# Design review: a nanobody against Kelch-like protein 21

The target is Kelch-like protein 21 from *Folsomia candida*, possibly one domain of it.

Target sequence: MFASETKENVERRVVVKDVEKGVMELMLGYMYCGEVTVLPDLLNLIDLYKAAHKYCMVPLRIWCAYQLAENYLNCDNVLELWSLAKTYEETGLMEETKRFMKAGKRQVFQDLELYLEFNKIFPDLMHELFLQ

Starting nanobody, numbered sequentially along the chain: QVQLVESGGGLVQAGGSLRLSCAASGRTSNIYMMGWFRQAPGKERDIVAAIFVLTGIPYYADSVKGRFTISRDNAKNTVYLQMNSLKPEDTAVYYCNARLGRRSSSADRRSWGQGTQVTVSS

Every structure and every binding change described here was computed, and none has been checked by measurement.

## Trial 1: R103→V

R103 sits in CDR3 of the binder, where it formed a salt bridge with the target's D76. The change replaced a long, positively charged side chain with a short nonpolar one. By the score, the variant was level with the starting design, which stayed the running best. V103 had no steady contact with the target, although the neighboring R102 moved against D76 while losing a hydrogen bond to the backbone of V108. The lost salt bridge was probably worth little to the prediction.

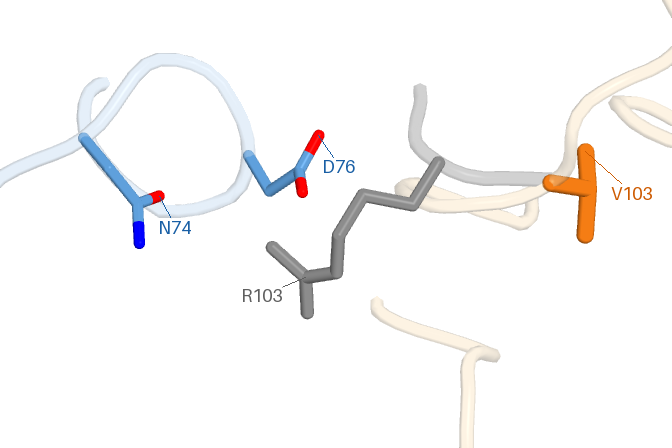
R103→V near target residues N74 and D76, with the old side chain in gray, the new one in orange and the target's residues in blue. Here and below, any dashes link polar atoms that lie close in one sampled model; the description keeps to bonds found in a majority of the models.

## Trial 2: V53→E

V53, in the binder's CDR2, made only marginal contact with the target's E80. The change put a negative charge there. The variant was inferior by the score, and the running best stood. E53 still only grazed E80, but the surroundings shifted: F52 lost its contact with L79, and T55 lost both its contact with I46 and its backbone hydrogen bond to E80. New contacts from Y32 to E80 and from R99 to D111 did not make up for this. Repulsion between two acidic side chains is the likely cause.

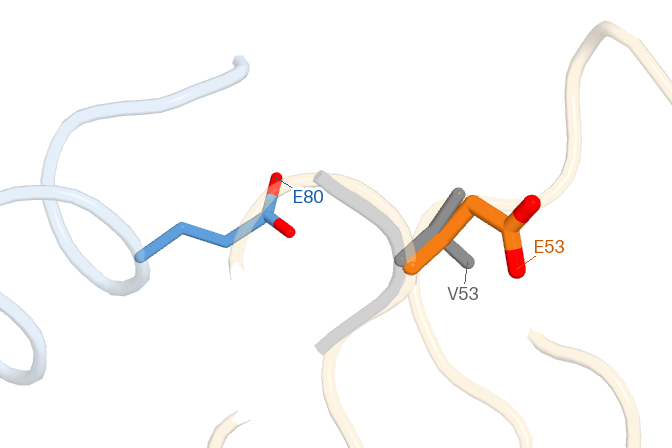
V53→E beside the target's E80.

## Trial 3: R103→H

This change was again made to the starting design, where R103 in CDR3 paired with the target's D76. Histidine is shorter than arginine and is often uncharged near neutral pH. The predicted effect was close to nil, so the running best did not change. H103 held no steady contact with the target. As with valine, losing the salt bridge cost little, which suggests that this pairing added little to the predicted binding.

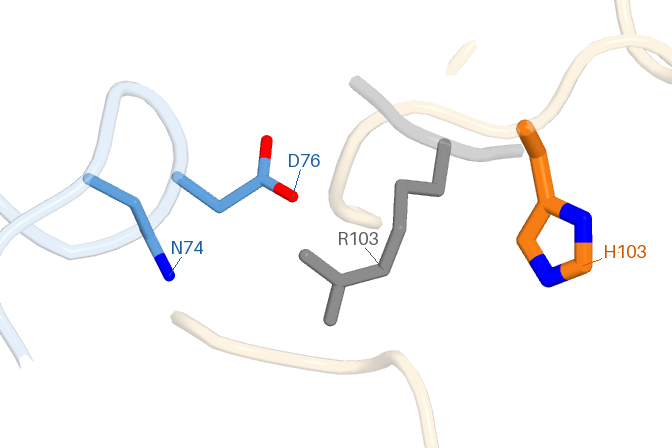
R103→H near target residues N74 and D76.

## Trial 4: F52→N and L54→Y

Both residues belong to the binder's CDR2. F52 lay against the target's L79, E80, S83 and F122. L54 touched L42, L43, I46 and E80, and its backbone hydrogen-bonded to E80. Together the changes removed an aromatic ring at one position and added one at the other. The pair ranked far lower than the running best, which was kept. The model no longer settled on a reliable placement for the binder, so there are no new contacts to interpret. Losing the nonpolar ring at 52 and adding bulk at 54 could each have contributed, and this trial cannot separate them.

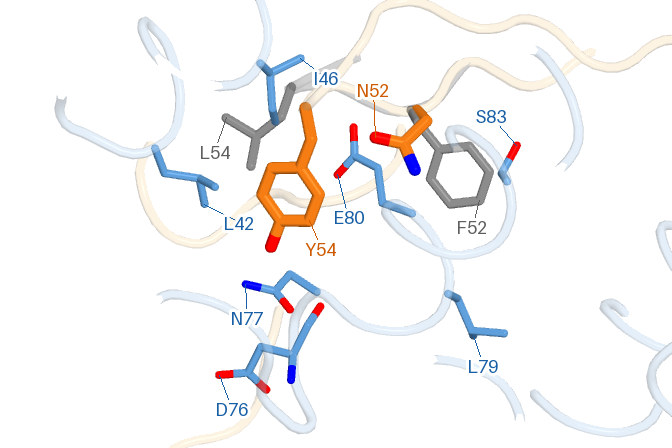
F52→N and L54→Y, laid onto the earlier design's pose, near target residues L42, I46, L79, E80 and S83.

## Trial 5: Y59→W

Y59, at the far end of the binder's CDR2, rested against the target's I121. Tryptophan is also aromatic, but larger. The change made the modelled interaction stronger, and the variant became the running best, so W59 was carried forward. W59 kept the contact with I121, added one with F122, and its side chain hydrogen-bonded to the backbone of I121. T55 lost its contact with I46 and its side-chain hydrogen bond to E80, and R102 lost its bond to the backbone of Q107. The larger aromatic surface probably suits this nonpolar patch.

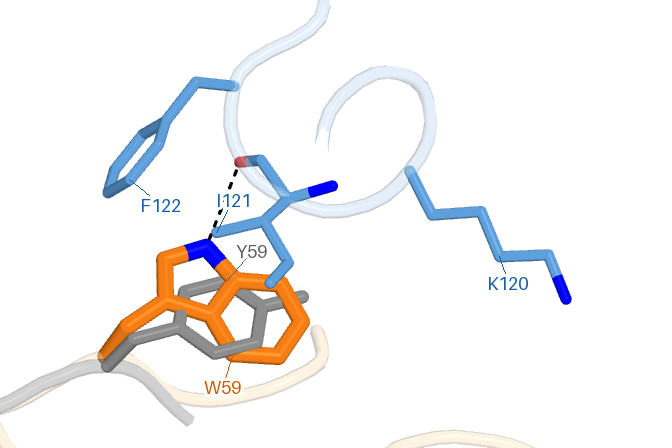
Y59→W against target residues I121 and F122, with K120 nearby.

## Trial 6: T55→V

In the design carrying W59, T55 in CDR2 touched the target's E80 and L84, and its backbone hydrogen-bonded to K50. Valine is close to threonine in size but has no hydroxyl group. The change ranked higher, so V55 joined W59 in the running best. V55 lay against I46, E80 and L84, with backbone hydrogen bonds to both K50 and E80. F52 also gained F118, I57 gained S83 and R102 gained C75, while R109 lost a hydrogen bond to Q110. A nonpolar side chain of this size probably fits better beside I46 and L84.

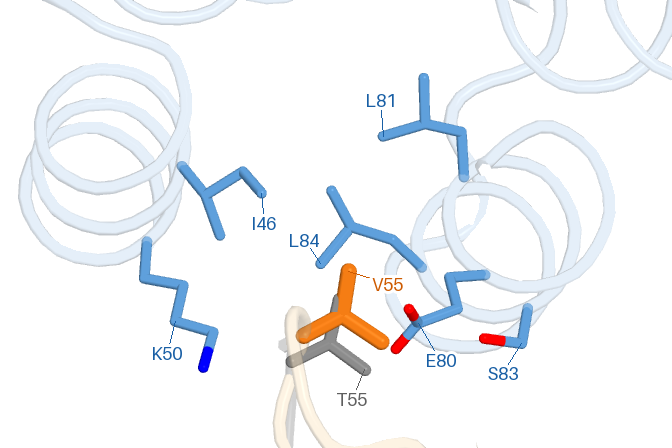
T55→V among target residues I46, K50, E80 and L84.

## Trial 7: F52→Y and V53→M

In this design, F52 contacted the target's L79, E80, S83, F118 and F122, while the backbone of its CDR2 neighbor V53 hydrogen-bonded to E80. The two changes added a hydroxyl group at 52 and a longer, flexible side chain at 53. Together they were predicted to destabilize the complex severely, and the running best was retained. No dependable binding pose emerged, so the contacts cannot explain the result. Neither change can be blamed alone.

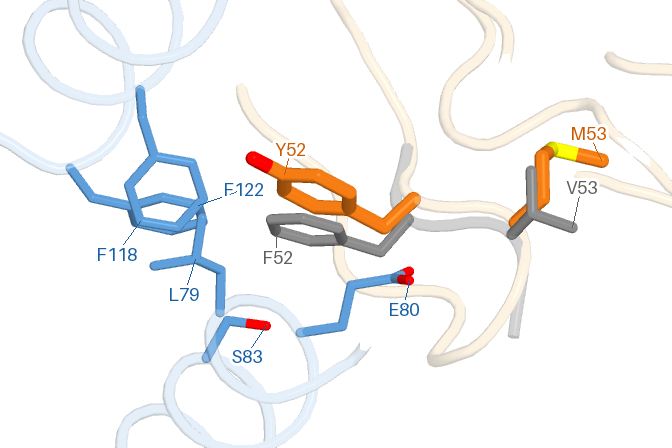
F52→Y and V53→M near target residues L79, E80, S83, F118 and F122.

## Trial 8: R99→N

R99, in the binder's CDR3, formed salt bridges with the target's D111 and E117 and lay against L114. Asparagine is shorter and uncharged. The variant was inferior by the score, so R99 stayed. N99 kept only a hydrogen bond to E117, and R102 lost its contact with C75. The loss of positive charge facing two acidic residues probably accounts for much of the drop.

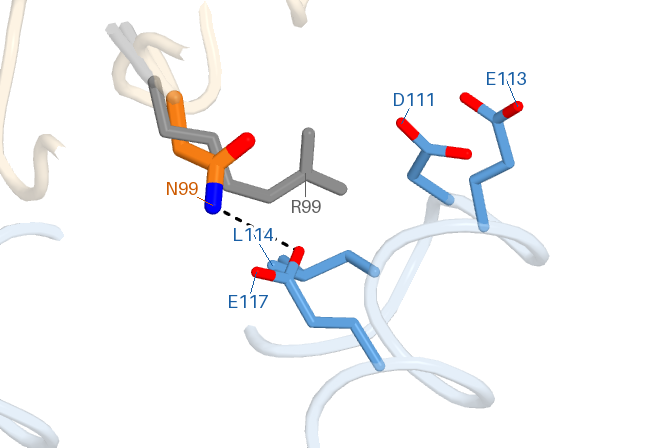
R99→N near target residues D111, E113, L114 and E117.

## Trial 9: F52→W and R103→Y

F52 in CDR2 still touched the target's L79, E80, S83, F118 and F122, and R103 in CDR3 still paired with D76. The changes enlarged the ring at 52 and replaced the charge at 103 with an aromatic side chain. The modelled interaction became weaker, and the running best held. W52 kept most of its contacts and gained a hydrogen bond to S83, but lost F122. Y103 lay against D76 without a salt bridge. These contacts do not settle which change did the harm, though valine and histidine at 103 had each been harmless in the starting design.

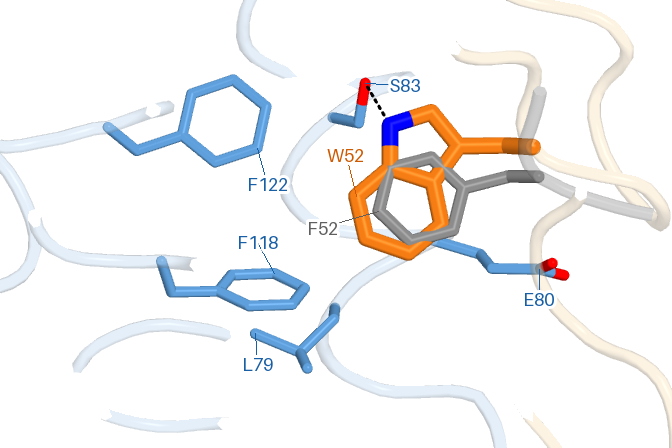
F52→W among target residues L79, E80, S83, F118 and F122.

## Trial 10: Y32→G and I57→L

Y32, in the binder's CDR1, had only slight contact with the target's E80 and L114. I57, in CDR2, sat against S83, L84 and T87. The changes stripped the side chain from 32 and altered the branching at 57. The pair ranked far below the running best, which remained in place. G32 still grazed E80, and L57 kept L84 and T87 but lost S83. Elsewhere, F52 lost L79, V55 lost its backbone hydrogen bond to E80, and R102 lost its contact with Q107. The drop cannot be assigned to either change from this trial.

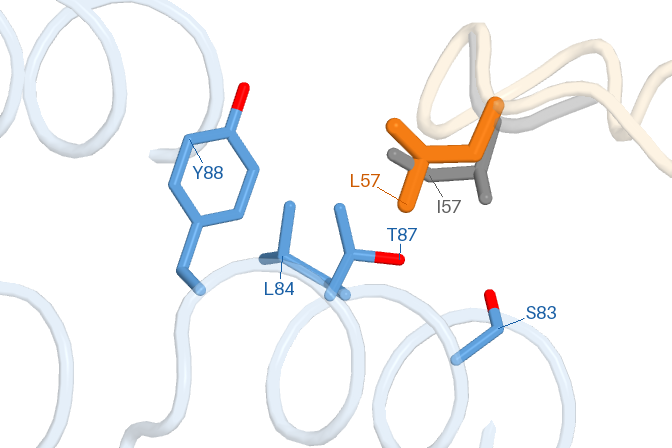
I57→L near target residues S83, L84, T87 and Y88.

## Trial 11: L54→N and R102→P

L54 in CDR2 touched the target's L42, I46 and E80, with a backbone hydrogen bond to E80. R102 in CDR3 lay against C75 and Q107, and its side chain hydrogen-bonded to the backbone of Q107. One change introduced a small polar side chain, the other a compact, rigid one. Together they were superior by the score, and both were carried forward in a new running best. N54 hydrogen-bonded to E80 through both side chain and backbone and touched L43. P102 reached C75, D76, Q107 and Q110. Y32 now lay against L79 and E80, and R103 against N74. A polar partner for E80 may have helped, but the two changes were not separated.

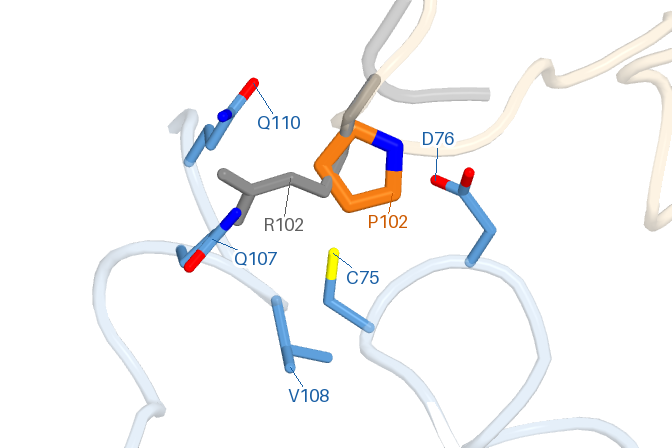
R102→P among target residues C75, D76, Q107, V108 and Q110.

## Trial 12: R110→S

R110, late in the binder's CDR3, formed salt bridges with the target's E113 and E117. Serine is small and uncharged. The score was essentially unchanged, and R110 stayed in the running best. S110 only skimmed E113. D46 lost its salt bridge with K120, and P102 lost Q107 and Q110, but R99 gained a salt bridge with E113. That new pairing may have offset part of the loss.

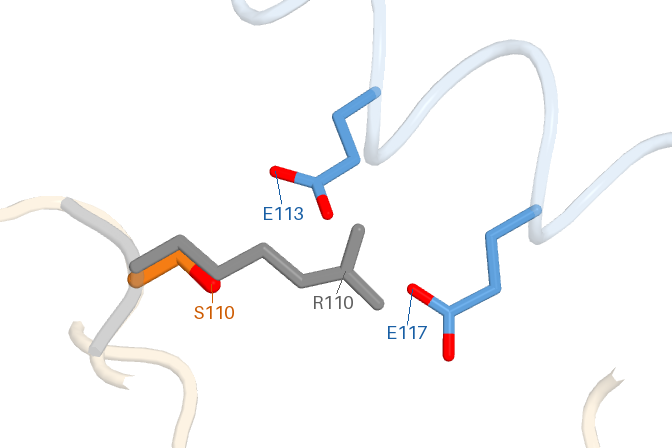
R110→S near target residues E113 and E117.

## Trial 13: N30→L and I57→V

N30, in CDR1, came only marginally near the target's D76, while I57 in CDR2 touched S83, L84 and T87. The changes made 30 nonpolar and shortened 57 slightly. The pair neither gained nor lost appreciably in rank, and the running best was unchanged. L30 made no steady contact, V57 kept S83 and T87 but lost L84, and P102 lost Q107 and Q110. Valine's similar shape and polarity may explain why the change at 57 was tolerated.

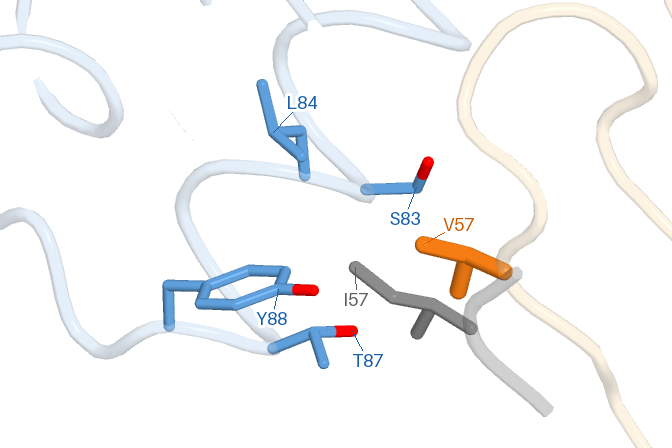
I57→V near target residues S83, L84, T87 and Y88.

## Trial 14: Y32→G and R109→I

In the running best, Y32 in CDR1 lay against the target's L79 and E80, and R109 in CDR3 hydrogen-bonded to Q110. The changes removed one aromatic side chain and replaced a charged one with a nonpolar one. The predicted effect was strongly negative, and neither change was kept. G32 only grazed E80, and I109 only grazed Q110 and D111. W59 lost F122 and P102 lost Q110, while F37 gained E117. Lost contact at both positions may have contributed.

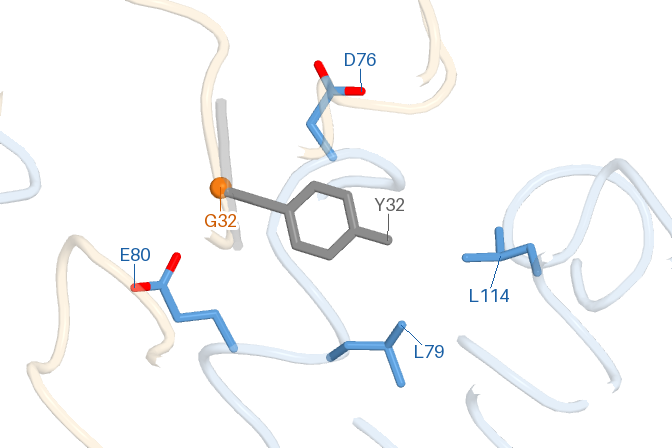
Y32→G near target residues D76, L79, E80 and L114.

## Trial 15: Y32→G

Here the change at 32 was made alone, removing the aromatic side chain that lay against the target's L79 and E80. The variant ranked lower, though not by as much as the pair in trial 14, and Y32 stayed. G32 again had only slight contact with E80, and W59 again lost F122. The lost aromatic contact is the probable reason. The smaller drop hints that R109→I added harm of its own.

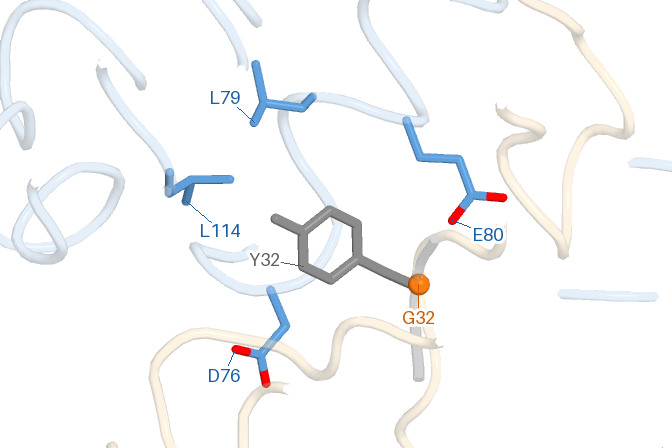
Y32→G alone, near target residues D76, L79, E80 and L114.

## Trial 16: V55→Y

V55, in the middle of CDR2, touched the target's I46, E80 and L84, and its backbone hydrogen-bonded to K50 and E80. Tyrosine is much larger and carries a hydroxyl group. The change was predicted to destabilize the complex badly, and V55 was kept. The model gave no trustworthy placement, so no contacts can be compared. Tyrosine's bulk is the likeliest problem, since the smaller threonine and valine were both accommodated here.

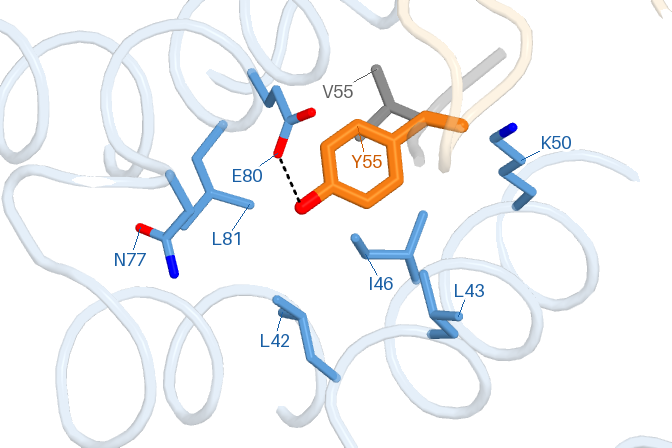
V55→Y near target residues I46, K50, E80 and L81.

## The best design

The overall best is the trial 11 design, which carries L54→N, T55→V, Y59→W and R102→P. It ranked far above the starting nanobody, and its interface was modelled with confidence.

Final sequence: QVQLVESGGGLVQAGGSLRLSCAASGRTSNIYMMGWFRQAPGKERDIVAAIFVNVGIPWYADSVKGRFTISRDNAKNTVYLQMNSLKPEDTAVYYCNARLGPRSSSADRRSWGQGTQVTVSS

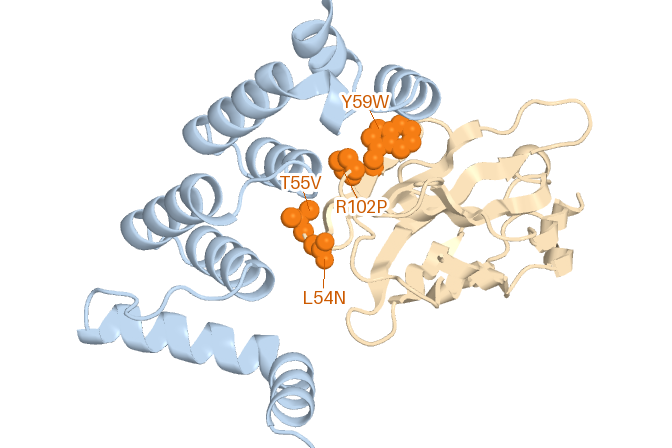
The whole final complex, with the target in pale blue, the binder in pale orange and the four changed side chains as orange spheres.

## What this target wants from a binder

The predictions favor a CDR2 that is mostly nonpolar and closely fitted. Position 59 wants a large aromatic side chain against I121 and F122, and tryptophan outranked tyrosine. Position 55 wants a small, branched, nonpolar one beside I46 and L84: valine outranked threonine, and tyrosine was very poor. Phenylalanine is the safest choice at 52, though its replacements were only ever tried alongside other changes. Position 57 appears to tolerate valine, but leucine was not tested alone.

E80 lies at the center of this surface. The predictions favor keeping acidic side chains away from it at 53, and asparagine at 54 looks suitable, although its benefit was never separated from that of proline at 102. In CDR1, an aromatic side chain at 32 is worth keeping against L79 and E80.

In CDR3, the target's acidic residues favor positive charge, but not equally everywhere. Arginine at 99, facing E117, mattered in the predictions. Arginine at 110 could be replaced by serine, and arginine at 103 by valine or histidine in the starting design, with little change. R109 is probably worth keeping, on indirect evidence. The main things to avoid are extra bulk at 55, negative charge at 53, and the loss of the side chain at 32 or of the charge at 99.